Q: The target is the flagellar assembly factor FliW from Planctomycetota: MKVMSTRFGKIEVDQQRLLNFPKGLLGFPDARDYALLQTNDEANFFWLQSVDRPEVAFVVCDPLLFVPDYQVAAKPEDYELLDLKNMNQTQILVIVNKVERTLTANLQGPLLINALNRRGRQLVLSEKKYSTRHRLMDLNAVPKQVSKTA

The starting minibinder is: MILFISRGRNRLDLEIAKRFYAESPEGREEVVDFLQIILYDLEFNYYFGGSDSERVRERFDNLLRILEELEEEFGDAHFRELIEIVREIR

Computed backbone of the complex, before any changes:
Amino acid sequence: MKVMSTRFGKIEVDQQRLLNFPKGLLGFPDARDYALLQTNDEANFFWLQSVDRPEVAFVVCDPLLFVPDYQVAAKPEDYELLDLKNMNQTQILVIVNKVERTLTANLQGPLLINALNRRGRQLVLSEKKYSTRHRLMDLNAVPKQVSKTA
Amino acid sequence: MILFISRGRNRLDLEIAKRFYAESPEGREEVVDFLQIILYDLEFNYYFGGSDSERVRERFDNLLRILEELEEEFGDAHFRELIEIVREIR
Repeated sequence: MKVMSTRFGKIEVDQQRLLNFPKGLLGFPDARDYALLQTNDEANFFWLQSVDRPEVAFVVCDPLLFVPDYQVAAKPEDYELLDLKNMNQTQILVIVNKVERTLTANLQGPLLINALNRRGRQLVLSEKKYSTRHRLMDLNAVPKQVSKTA
Repeated sequence: MILFISRGRNRLDLEIAKRFYAESPEGREEVVDFLQIILYDLEFNYYFGGSDSERVRERFDNLLRILEELEEEFGDAHFRELIEIVREIR
């Protein structure tokens, strides 16, 4: 199917790979169907693009890349909504934002996705240990001489 | 492993970027943010990823070309800043 995006233009997406959020995302309750887009095969940041609203997209990533001990405790109602049998059938993504030269992630509001039926929900974790603005990386923060001596 | 990635051409389109940049302050911010995210990802893979360094450098070169065309057309300091970063890595 064809999807319009203010970032990618007109794109062809596989309808079988669409994600459905029955309750939408926080602030976007009526935008329920999304395509997960990647700019290249090795990219770690993805665009969760609304199929119906070209201007609506979120940058997401796998939080385990940056926070190896990140844990999500889903509630019984989340299991029911997503038709989950166990957590082994899930993909977890977090929304990424940029503040100046720093990428941050909302670790308190992960997206929990059932890998079998592609149904997802944005959770709101009750633990206070996870930040909504967890720092991931700063642009050009690594030693510059490493990139040039090879 | 991300299991749901839509296949197809999801590359930065220069003409779409130019149009969106010109339409509104919001579009301008979105184009700059989009390019920055791509640069963050390339930096991550360059320094910490297992990616083939030739392919990563090819992606840096393509990003540089796009940034230079946008800077030439619009003169935005954000593009100049990103150009400097890419040139230092290469």

A: All structures and changes in binding here are computed predictions, not laboratory measurements.

Q: Round 1 tries S6L, I37M and I89N. Binder Ser6 touches target Val13 and shares a backbone hydrogen bond with Leu36. Binder Ile37 rests on target Trp47 and Val59, while binder Ile89 has no steady partner. What happens?

A: The variant ranks worse, so the starting design remains the incumbent. It cannot be placed reliably on FliW. Flexible methionine may fit the hydrophobic patch less snugly than isoleucine, but any of the substitutions could be responsible.

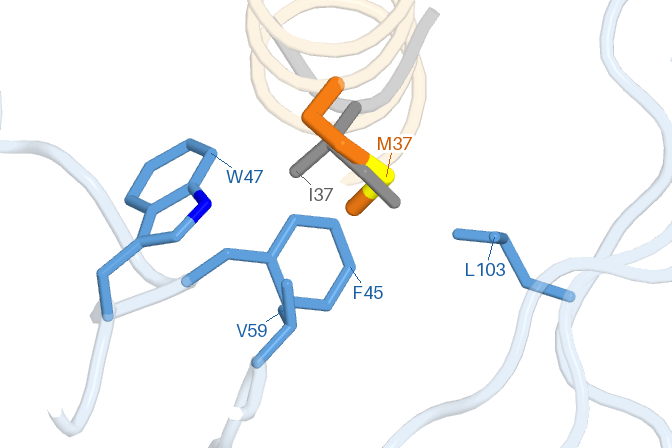
I37M beside target Phe45, Trp47 and Val59, with the old side chain gray, the new one orange and target residues blue. In every panel, a dashed line is a polar contact in that particular model; the text goes by what most predictions agree on, which may be fewer bonds.

Q: Round 2 combines I2V, F34N and D52E. Binder Ile2 contacts target Phe46, binder Phe34 lies against target Arg7, Phe8 and Trp47, and binder Asp52 grazes target Glu42. How does it fare?

A: It is a far poorer predicted binder, with no dependable pose. Replacing a broad aromatic ring with small, polar asparagine plausibly leaves the target's aromatic patch uncovered, although F34N is not tested alone.

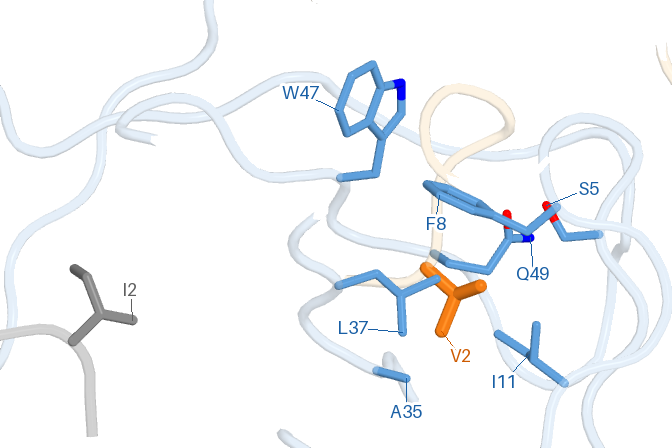
I2V overlaid on the earlier pose, with target Phe8, Leu37 and Trp47 drawn.

Q: Round 3 brings I16V, Y40F and F44Y. Binder Ile16 touches target Gly9. In helix 2, Tyr40 contacts target Lys98, Leu103 and Met137 through Leu139, and hydrogen-bonds to the Arg101 backbone. Binder Phe44 meets target Asn44, Phe66 and Met137. And the prediction?

A: This design outperforms the start in silico and becomes the incumbent. Val16 keeps its contact, Phe40 sits on target Leu103, Met137 and Leu139, and Tyr44 adds target Leu65. The hydrogen bonds to the target's Arg101 and Asn140 backbones go, as does other packing on Leu139. The new rings may together suit this largely nonpolar surface better.

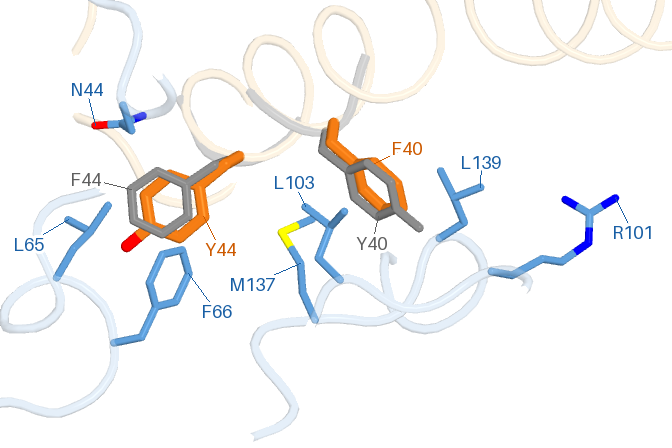
Y40F and F44Y among target Leu65, Phe66, Leu103 and Met137.

Q: What about I5M, F40Y and E43M in round 4? Binder Ile5 rests on target Gln38 and Phe46, Phe40 occupies the patch just described, and binder Glu43 skims target Leu139.

A: The ranking hardly moves, and the incumbent stays. In a shifted pose, Tyr40 hydrogen-bonds to the backbone of target Arg101 and Thr102, and Met43 leans on target Leu139, but Met5 finds no steady contact. Gains along the helix may offset losses in the N-terminal loop.

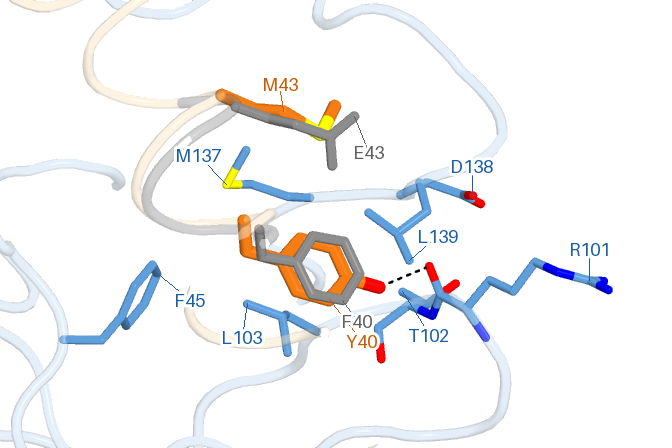
F40Y and E43M near target Arg101, Thr102 and Leu139.

Q: Round 5 makes F4L, E43D and N45S. Binder Phe4 covers target Leu19, Ala115 and Arg118, and binder Glu43 brushes target Leu139. Binder Asn45 hydrogen-bonds to target Asn44 and the Glu42 backbone. Where does this rank?

A: Far worse than the incumbent, and its placement is uncertain. All three side chains shrink, so they may fall short of their partners, whether for packing or hydrogen bonding.

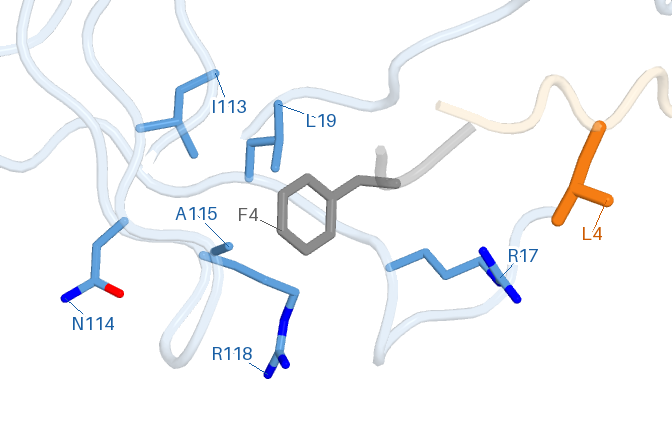
F4L overlaid on the earlier pose, near target Leu19, Ala115 and Arg118.

Q: Round 6 has M1S, F4W and R90L. Binder Met1 lightly touches target Asp62 and Gln91, Phe4 sits in its patch around target Leu19, and binder Arg90 lacks a steady contact. What follows?

A: It is roughly a tie, so nothing is carried forward. Trp4 keeps the old partners, adds target Gln91 and Ile113, and hydrogen-bonds to the Ala115 backbone. Binder Leu3 switches its backbone bond from target Gln91 to Arg17. The site seems to accommodate a larger ring without an evident net benefit.

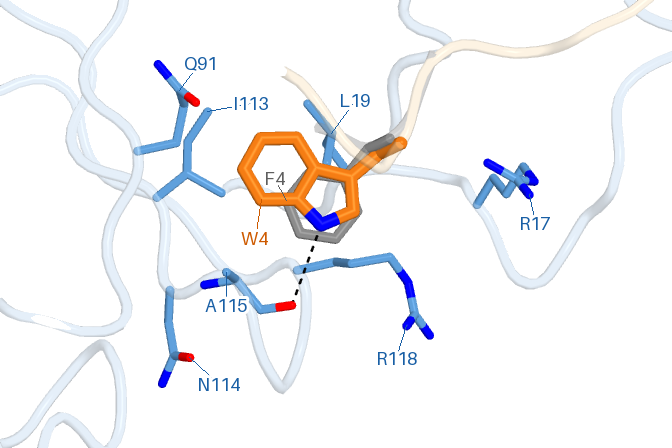
F4W beside target Leu19, Gln91, Ile113 and Ala115.

Q: In round 7 come N10D, L42R and Y46L. Binder Asn10 lies on target Phe8 and Leu37, while binder Leu42 and Tyr46 just reach target Asn40 and Ser147, respectively. What is the result?

A: The variant underperforms badly in silico and gives no trustworthy pose. A carboxylate beside nonpolar target residues could be costly to strip of water, though the new arginine or the lost tyrosine may also matter.

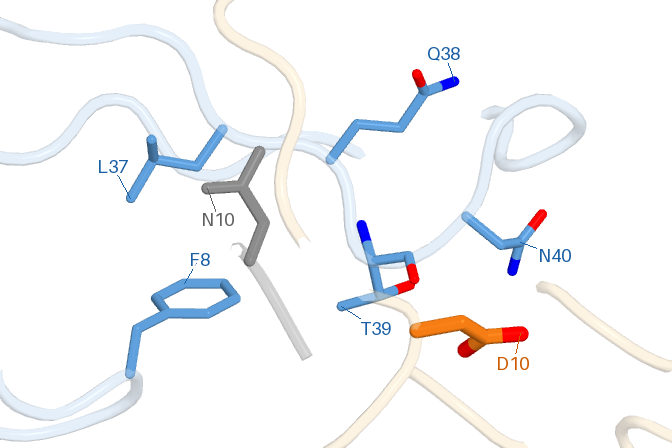
N10D overlaid on the earlier pose, near target Phe8, Leu37 and Thr39.

Q: Round 8 tests F40Y, D41A and R59V. Binder Phe40 lies by target Leu103. Binder Asp41 nestles against target Ala43, Asn44 and Phe45, hydrogen-bonding to the latter two, and binder Arg59 forms salt bridges with target Asp41 and Glu42. How does it compare?

A: It ranks far worse, and its contacts cannot be read with confidence. Tyr40 is tolerated in round 4, which points toward the other substitutions. Alanine cannot replace aspartate's hydrogen bonds to the target backbone, and valine cannot form salt bridges.

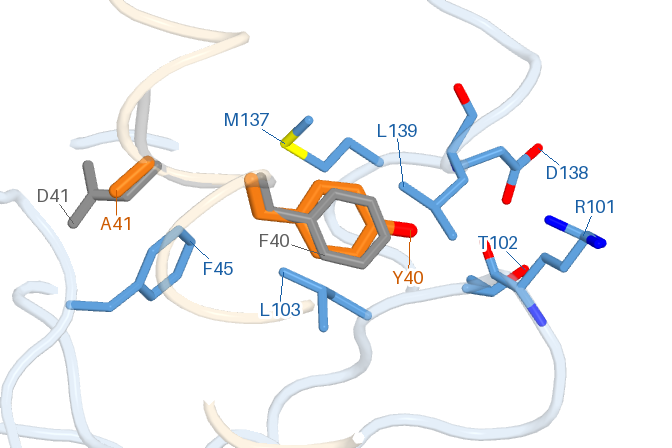
F40Y and D41A overlaid on the earlier pose, with target Phe45, Arg101 and Leu103.

Q: Round 9 introduces S6L, Y44V and Y46E. Binder Ser6 pairs with the backbone of target Leu36, binder Tyr44 spans target Asn44, Leu65, Phe66 and Met137, and binder Tyr46 grazes target Ser147. What comes out?

A: A much poorer predicted binder, without a settled pose. Valine is probably too short to fill the tyrosine's place. S6L also features in the loss in round 1, so it may contribute.

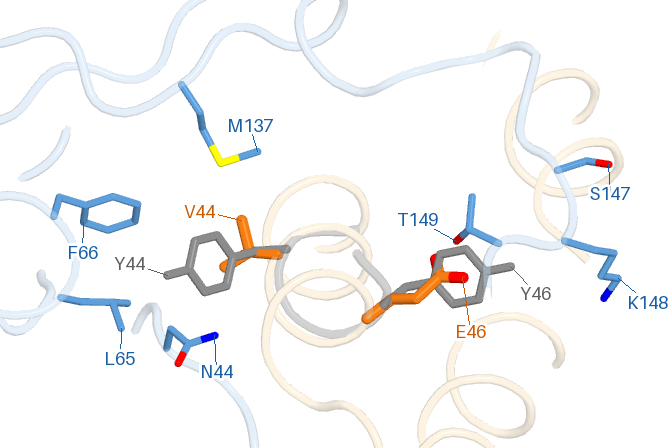
Y44V and Y46E overlaid on the earlier pose, near target Leu65, Phe66 and Ser147.

Q: Round 10 uses V16I, I38L and S51T. Binder Val16 and Ile38 contact target Gly9 and Thr39, respectively, and binder Ser51 just reaches target Glu42. How does this one do?

A: It ranks about level, leaving the incumbent in place. Ile16 and Leu38 keep the same partners, and Thr51 makes fuller contact with target Glu42, while binder Glu30 loses its hydrogen bond to target Thr6. These positions appear to tolerate similar side chains.

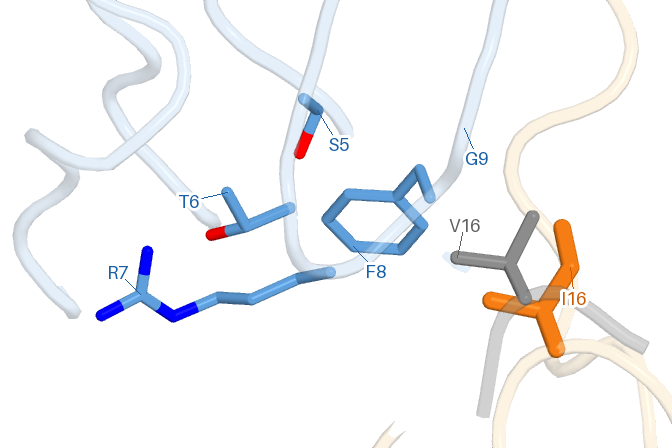
V16I beside target Thr6, Phe8 and Gly9.

Q: What of I2L, R11H and N45H in round 11? Binder Ile2 touches target Phe46 and Asp62, binder Arg11 skims target Phe8 and Thr39, and binder Asn45 bonds to target Glu42 and Asn44.

A: The design underperforms by a wide margin in silico. Yet Leu2 still meets target Phe46, His11 keeps the light contacts, and His45 retains the hydrogen bonds. The N-terminal loop loses contacts with target Leu19, Gln38, Asp62 and Gln91, but that does not clearly explain so large a drop.

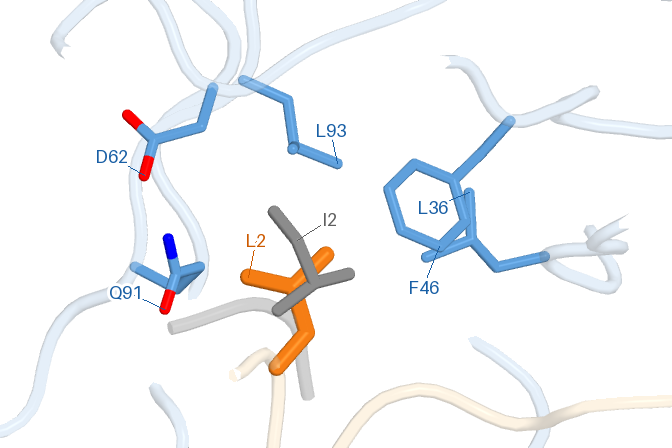
I2L near target Phe46, Asp62 and Gln91.

Q: Round 12 tries F4M, E43H and Y47H. Binder Phe4 rests on target Leu19, Ala115 and Arg118, binder Glu43 brushes target Leu139, and binder Tyr47 leans on target Val142. Where does it land?

A: About even with the incumbent, which is kept. Met4 trades the ring's packing for a backbone hydrogen bond to target Arg118, His43 contacts target Met137, and His47 has no steady partner. New contacts from binder Met1 to target Phe46 and Gln91 may help compensate.

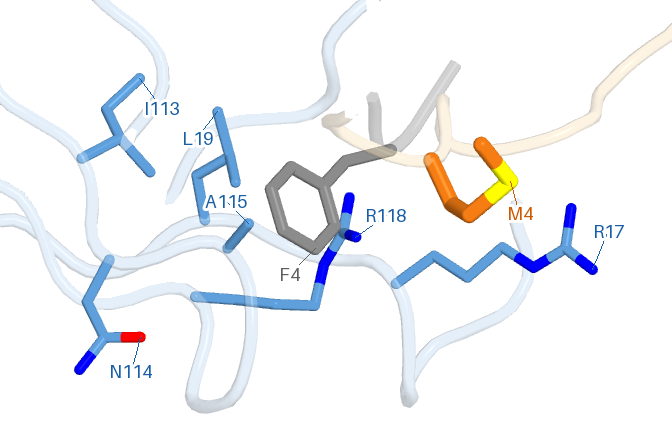
F4M beside target Leu19, Ala115 and Arg118.

Q: Round 13 combines F20M, F34R and F40Y. Binder Phe20 touches target Thr6, binder Phe34 meets target Arg7, Phe8 and Trp47, and binder Phe40 covers target Leu103, Met137 and Leu139. What is predicted?

A: A far worse ranking, with no reliable placement. Arg34 would bring positive charge next to target Arg7 while removing a ring from the aromatic patch. That echoes round 2, though neither round isolates position 34.

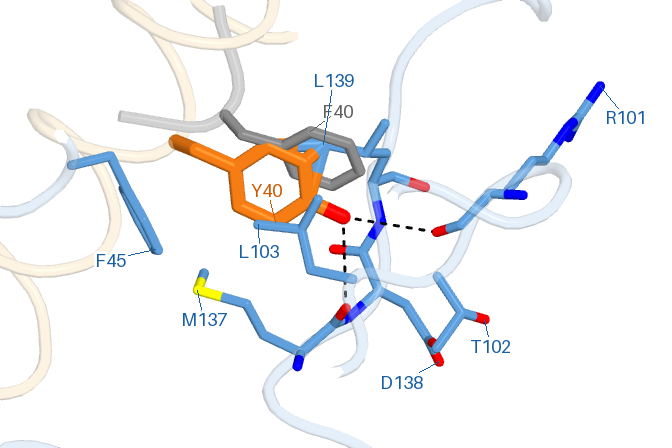
F40Y near target Leu103, Met137 and Leu139.

Q: Round 14 makes E30Y, D33E and Y47F. Binder Glu30 hydrogen-bonds to target Thr6 and forms a salt bridge with Arg7. Binder Asp33 pairs with target Lys98, and binder Tyr47 touches target Val142. How does it turn out?

A: It is a far poorer predicted binder. Tyr30 lies on target Thr6 and Arg7, Glu33 only grazes that arginine, and Phe47 keeps its contact. Both salt bridges disappear, suggesting that charge pairing matters here, although some N-terminal contacts are lost too.

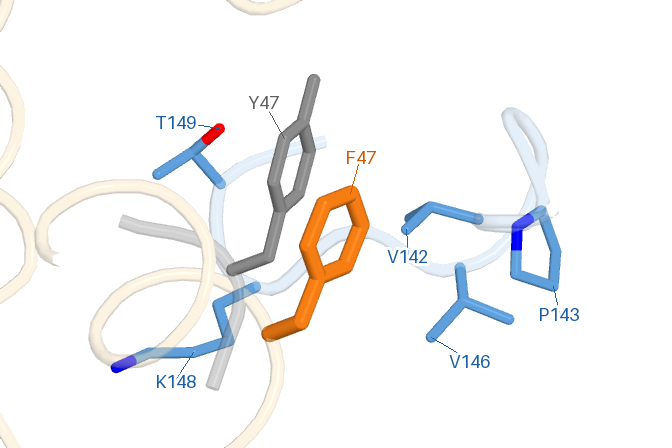
Y47F beside target Val142, Pro143 and Val146.

Q: Round 15 brings N45V, Y46T and S51H. Binder Asn45 hydrogen-bonds to target Glu42 and Asn44, while binder Tyr46 and Ser51 lightly touch target Ser147 and Glu42, respectively. What happens here?

A: It underperforms heavily in silico, and the pose is unresolved. Valine has no polar side-chain group to continue asparagine's bonds. Adjacent beta-branched residues, valine and threonine, might also destabilize helix 2.

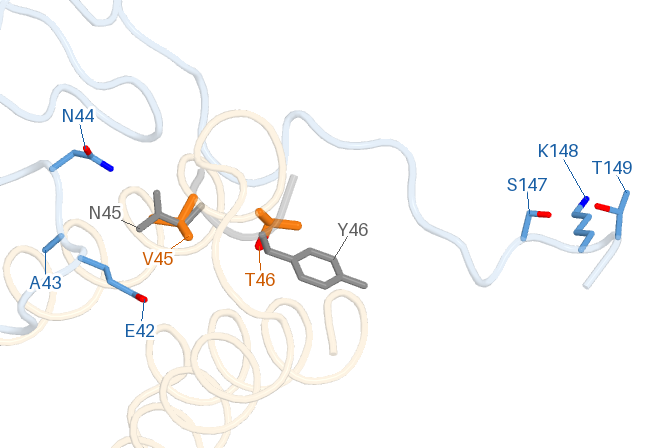
N45V and Y46T near target Glu42, Asn44 and Ser147.

Q: Round 16 tests I2N, F20R and R59Y. Binder Ile2 contacts target Phe46 and Asp62, and binder Phe20 touches target Thr6. In helix 3, Arg59 rests on target Asn40 and forms salt bridges with target Asp41 and Glu42. How does it rank?

A: Far better, and it becomes the incumbent. Asn2 only skims target Gln91, and Arg20 stays on target Thr6. Tyr59 lies against target Asn40 and Glu42 and hydrogen-bonds to the backbone of target Asp41. Binder Val16 and Phe34 gain target Phe8 and Thr39, respectively. The helices may sit more snugly, but no single substitution can take the credit.

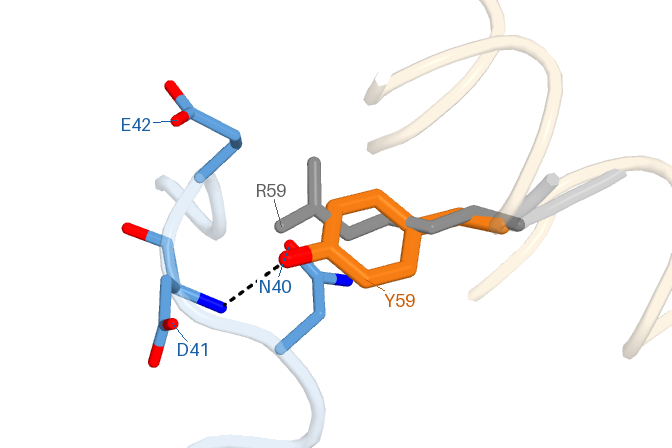
R59Y beside target Asn40, Asp41 and Glu42.

Q: Which design is best overall?

A: The round 16 design, a far better predicted binder than the start, carries I2N, I16V, F20R, Y40F, F44Y and R59Y: MNLFISRGRNRLDLEVAKRRYAESPEGREEVVDFLQIILFDLEYNYYFGGSDSERVREYFDNLLRILEELEEEFGDAHFRELIEIVREIR

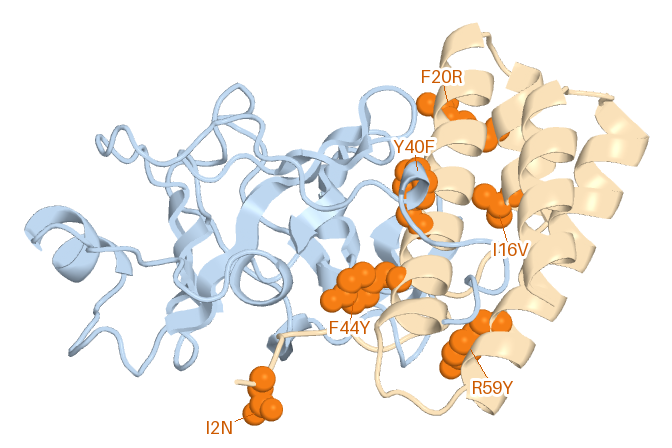
The final complex, with the target pale blue, the binder pale orange and side chains that differ from the start as orange spheres.

Q: What does FliW want from a binder?

A: Since the substitutions come in groups, preferences at single positions are inferences. The predictions favor an interface built on helix 2: an aromatic ring at 34 against target Phe8 and Trp47, isoleucine at 37, and aromatic rings at 40 and 44 over target Leu103, Met137 and Phe66. Around that core, they favor binder Glu30 and Asp33 opposite target Arg7 and Lys98, and binder Asp41 and Asn45 hydrogen-bonding to the target loop from Glu42 to Phe45. Tyrosine at 59 is favored in combination with Asn2 and Arg20. In the binder's N-terminal loop, position 4 accepts phenylalanine, tryptophan or methionine, while Ser6 and Asn10 seem best retained. The predictions disfavor designs that replace the core rings with small or charged residues, break the salt bridges at 30 and 33, or strip the polar groups from 41 and 45.